# Substitutions in a minibinder against an Actinomadura CBS domain-containing protein

The target was a CBS domain-containing protein from Actinomadura.

Target sequence: MLARDIAIQVPTVTMNDSIAHAIQVMALGRLPGLIVLDERQRPRVVLPGTQVLRLAVPVAYQEDTALTRTVDEAHADVFWHEIQDMTVSECIGTHTPRPVMVKKSATLLEIATLMARQRSPLVAVVDDAGLLAGAVTLDRLMSAIALARPDD

Starting minibinder: SRKLIKQIRIYAESYKNFPRNLAGDPNGTLSLDIREDGEDILIRITFRAKGRTFTENVRAKKSEEEEVFEKLFEAFQKIGEMIERAKAQ

All structures and outcomes here were computed, and none was measured.

## 1. Y15F/F76Y

For the Y15F/F76Y variant, predicted affinity stayed about level with the starting design, which remained the template. On the binder's first helix, F15 lay against target Q9, V10 and P11 just as tyrosine had, suggesting that the ring mattered more than its hydroxyl. On the second helix, Y76 kept a hydrogen bond to target Q9 through its backbone, which the substitution left intact.

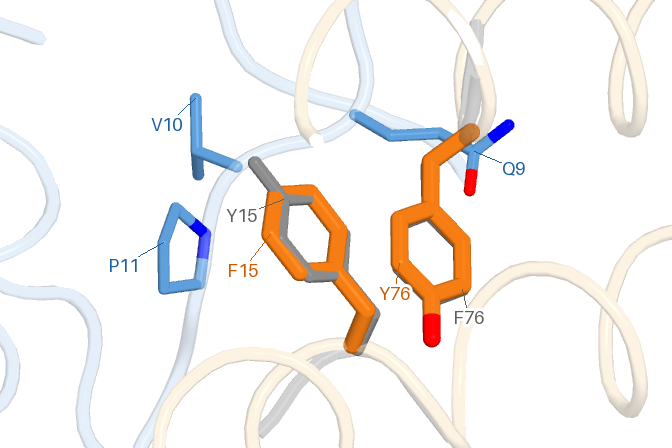
Y15F/F76Y near target Q9, V10 and P11, with old side chains gray, new ones orange and target residues blue. The close-ups each come from a single predicted structure, whose polar contacts are dashed; a bond that most other predictions lack is treated as absent in the text.

## 2. Y15W/G80V

Predicted affinity after Y15W/G80V was reduced. W15 covered the same target loop, and V80, on the second helix, pressed against target Q9, which glycine had only grazed. However, binder S14 and N21 lost hydrogen bonds to target T12 and L132, and binder F73 left target I8. The added bulk may have displaced the helices, though either substitution could have been responsible.

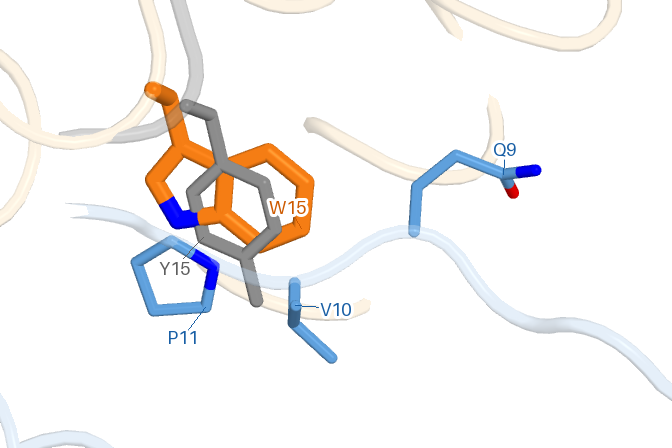
Y15W beside target Q9, V10 and P11.

## 3. E13D/Y15F

E13D/Y15F likely left complex formation about unaffected and was not kept. Binder position 13 had no lasting contact with the target as either acid. F15 again reproduced the tyrosine's packing on target Q9, V10 and P11, a further hint that the hydroxyl was dispensable in this template.

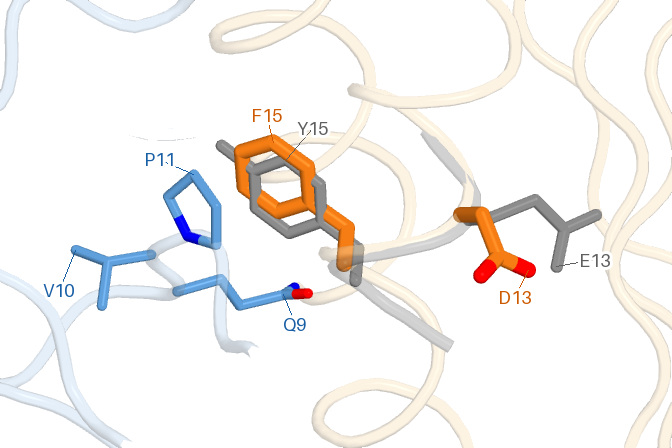
E13D/Y15F, shown with target Q9, V10 and P11.

## 4. Q7F/Y11Q

For Q7F/Y11Q, predicted affinity fell sharply. In the template's first helix, Q7 had rested on target L28, and Y11 had spanned target P11, L28 and G29. The variant could not be placed reliably on the target, so there were no new contacts to compare. Losing an aromatic cover for that largely nonpolar patch was a plausible cause, but F7 might also have fitted poorly.

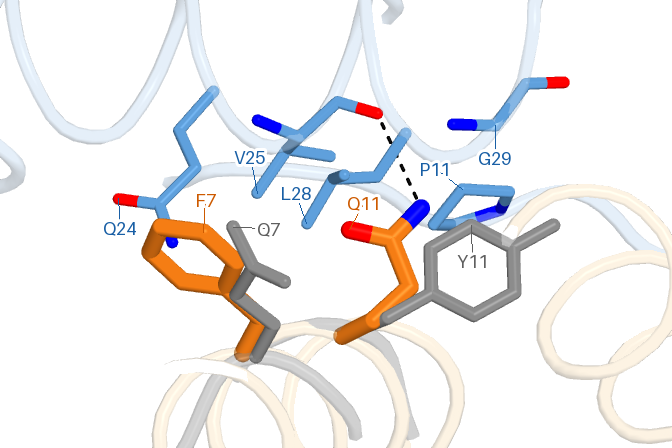
Q7F/Y11Q with target P11, Q24, V25, L28 and G29.

## 5. S14A

Modelled affinity after S14A improved, and this variant became the template. Like serine, A14 sat against target P11 and V25 and hydrogen-bonded to target T12 through its backbone. Nearby, binder F18 gained packing on target V10 and L132, and binder N21 on L132. Alanine probably suited this snug spot because it favors a helix and avoids burying a hydroxyl against nonpolar side chains.

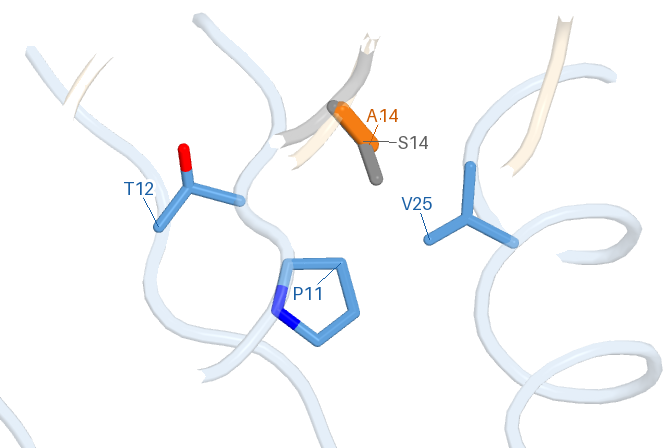
S14A next to target P11, T12 and V25.

## 6. I10K

I10K likely disfavored complex formation, and by a large margin. Binder I10 had packed against Q24 and L28 on a target helix, whereas the lysine variant had no dependable binding mode. Since this was a lone substitution, the position was clearly sensitive in the model. Presumably a flexible, charged side chain could not replace a compact hydrophobic one beside the target's leucine.

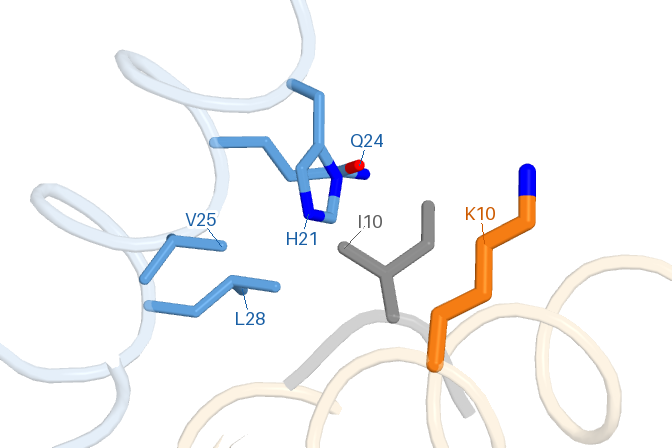
I10K facing target H21, Q24, V25 and L28.

## 7. Q77N

For the Q77N variant, predicted affinity fell relative to the template. On the binder's second helix, both amides packed on target Q9 and hydrogen-bonded to its backbone, so the contacts did not explain the drop. Asparagine's shorter reach and weaker helix preference were possible reasons.

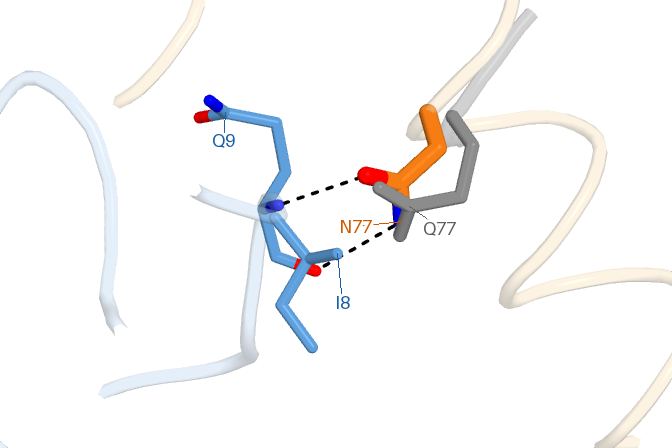
Q77N beside target I8 and Q9.

## 8. F18T/E66R

Computed affinity after F18T/E66R improved, and both substitutions entered the template. Binder F18 had touched target Q9, V10, T12, L132, A133 and G134, while the smaller T18 reached only Q9 and A133. On the second helix, E66 had formed a salt bridge with target R30. R66 still packed there, but put like charges close together.

Both changes looked unfavorable on paper, and the contacts did not account for the gain. Threonine may have relieved crowding, but neither substitution was tested alone.

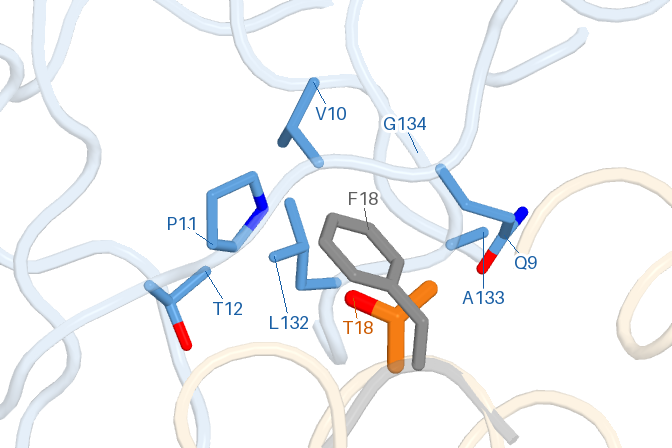
F18T among target Q9, V10, P11, T12, L132, A133 and G134.

## 9. N21V/R66H

N21V/R66H likely made little difference to complex formation, so the template stood. Binder N21 had touched target L131 and hydrogen-bonded to the backbone of L132. Valine traded that bond for nonpolar packing on target L131, L132 and A133. H66 stayed against target R30 without the like-charge pairing. Either both sites were tolerant or the effects cancelled.

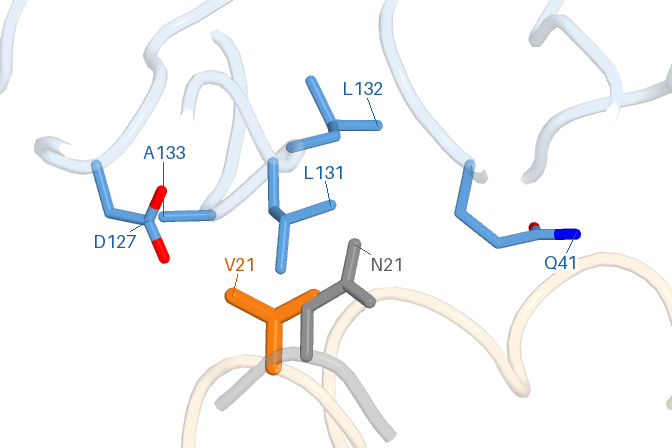
N21V with target Q41, D127, L131, L132 and A133.

## 10. K61R

For K61R, predicted affinity stayed about level, and lysine was retained. Position 61 lay on the binder's third strand, where neither side chain engaged the target consistently. A swap that preserved the charge there had little to act on.

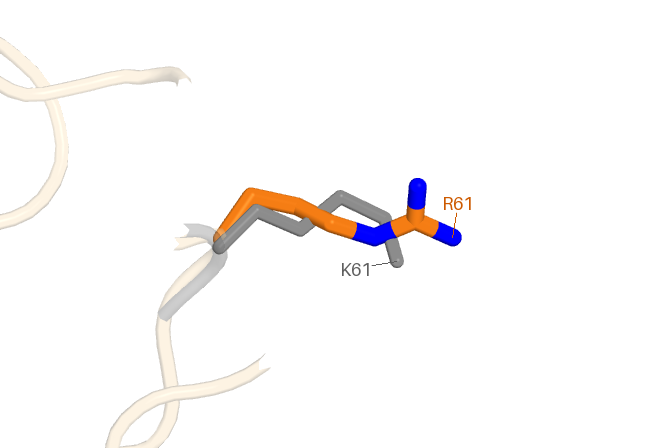
K61R, with no target residue close enough to draw.

## 11. N17D/T18N

Predicted affinity after N17D/T18N was essentially unchanged, and neither was adopted. Binder D17 kept asparagine's packing on target L37 and Q41 and added a hydrogen bond to Q41. N18 hydrogen-bonded to target Q9 and the backbones of V10 and A133, while binder Y11 lost contact with target P11. The new bonds may only have repaid the cost of stripping water from these polar groups.

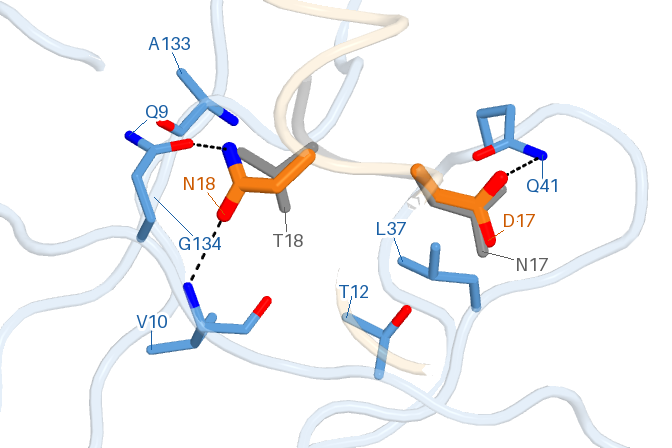
N17D/T18N near target Q9, V10, T12, L37, Q41, A133 and G134.

## 12. Y11N/L22I

Y11N/L22I likely disfavored complex formation. Binder Y11 had covered target P11, L28 and G29, but asparagine reached only L28. Binder residue 22 shifted from target A133 to Q9, and a like-charge pairing of binder K87 with target K104 disappeared. As in variant 4, a smaller amide in place of Y11 accompanied a decline. That pointed to the ring's importance, although both variants carried a second substitution.

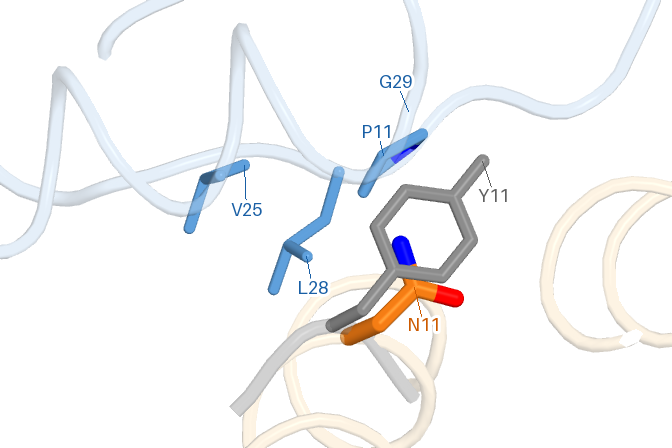
Y11N opposite target P11, V25, L28 and G29.

## 13. K78R

For K78R, computed affinity stayed close to the template's, and the substitution was dropped. Although next to Q77 on the binder's second helix, position 78 made no persistent target contact with either residue, which probably explained its tolerance.

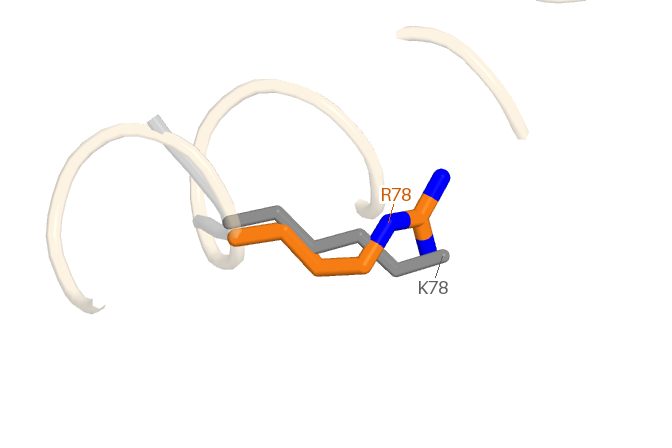
K78R, with no target residue near enough to show.

## 14. N17S/P19L

Predicted affinity after N17S/P19L improved, making this the new template. Binder S17 exchanged asparagine's packing on target L37 and Q41 for a hydrogen bond to Q41. P19 had only brushed target Q9, and L19 had no stable contact. Binder Y15 and T18 gained hydrogen bonds to the backbones of target Q9 and V10, respectively, while T18 left target A133.

Removing proline may have let the first helix settle better against this loop, but its effect could not be separated from serine's.

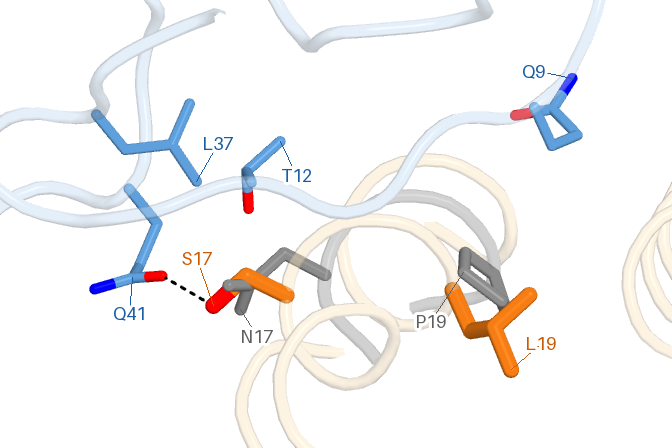
N17S/P19L with target Q9, T12, L37 and Q41.

## 15. N21W/G24F

N21W/G24F likely disfavored complex formation strongly. Binder N21 had packed on target L131 and L132 and hydrogen-bonded to the backbone of Q41. W21 still contacted L131 and Q41 but lost L132. In a binder loop, F24 barely reached target D127, where glycine had made no regular contact. Tryptophan may have been too bulky, or the loop may have needed glycine's flexibility.

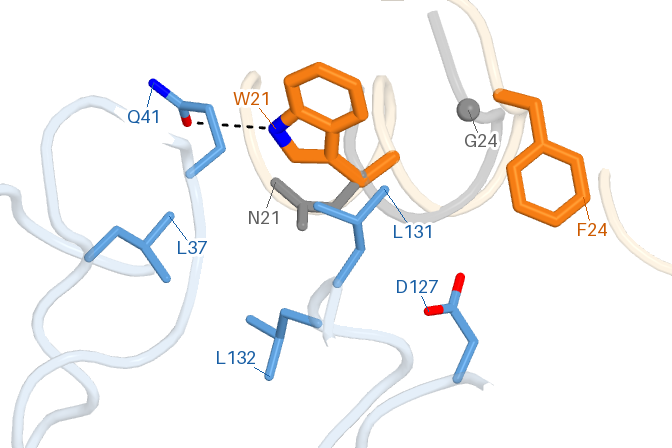
N21W/G24F near target L37, Q41, D127, L131 and L132.

## The final design and what the target wants

Variant 14 was the best overall, carrying S14A/N17S/F18T/P19L/E66R. Its modelled interface was confident, and it was predicted to bind far better than the starting design.

Final sequence: SRKLIKQIRIYAEAYKSTLRNLAGDPNGTLSLDIREDGEDILIRITFRAKGRTFTENVRAKKSEEREVFEKLFEAFQKIGEMIERAKAQ

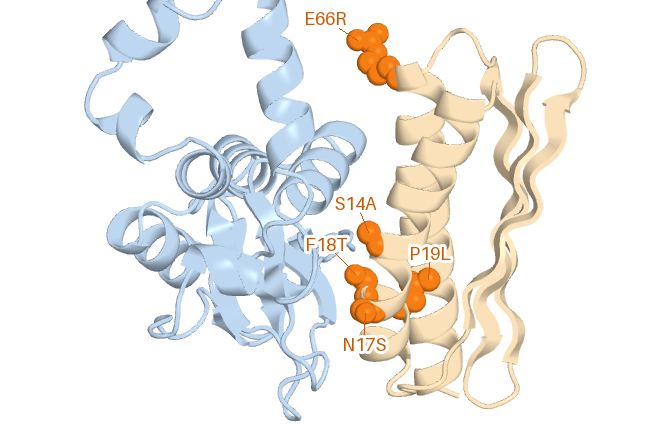
The final complex, with the target pale blue, the binder pale orange and side chains that differ from the start as orange spheres.

The predictions favored nonpolar cover for the target surface around P11, V25 and L28, with isoleucine at binder position 10, an aromatic ring at 11 and a small alanine at 14. Binder Q7 and F69 also rested on L28, and F73 on target I8, though their contributions were not isolated.

Along target Q9 to P11, the models favored tyrosine or phenylalanine at binder 15 and glutamine over asparagine at 77. The best design also placed small polar residues at 17 and 18, bonding to target Q41 and the V10 backbone, and leucine instead of proline at 19, all introduced in paired substitutions. A modest side chain at 21, asparagine or valine, suited target L131 and L132. A salt bridge from binder 66 to target R30 appeared unnecessary.

The predictions argued against lysine at 10, small amides at 11, and the bulky pairs Y15W/G80V and N21W/G24F. Conservative swaps at noncontacting positions offered no predicted gain.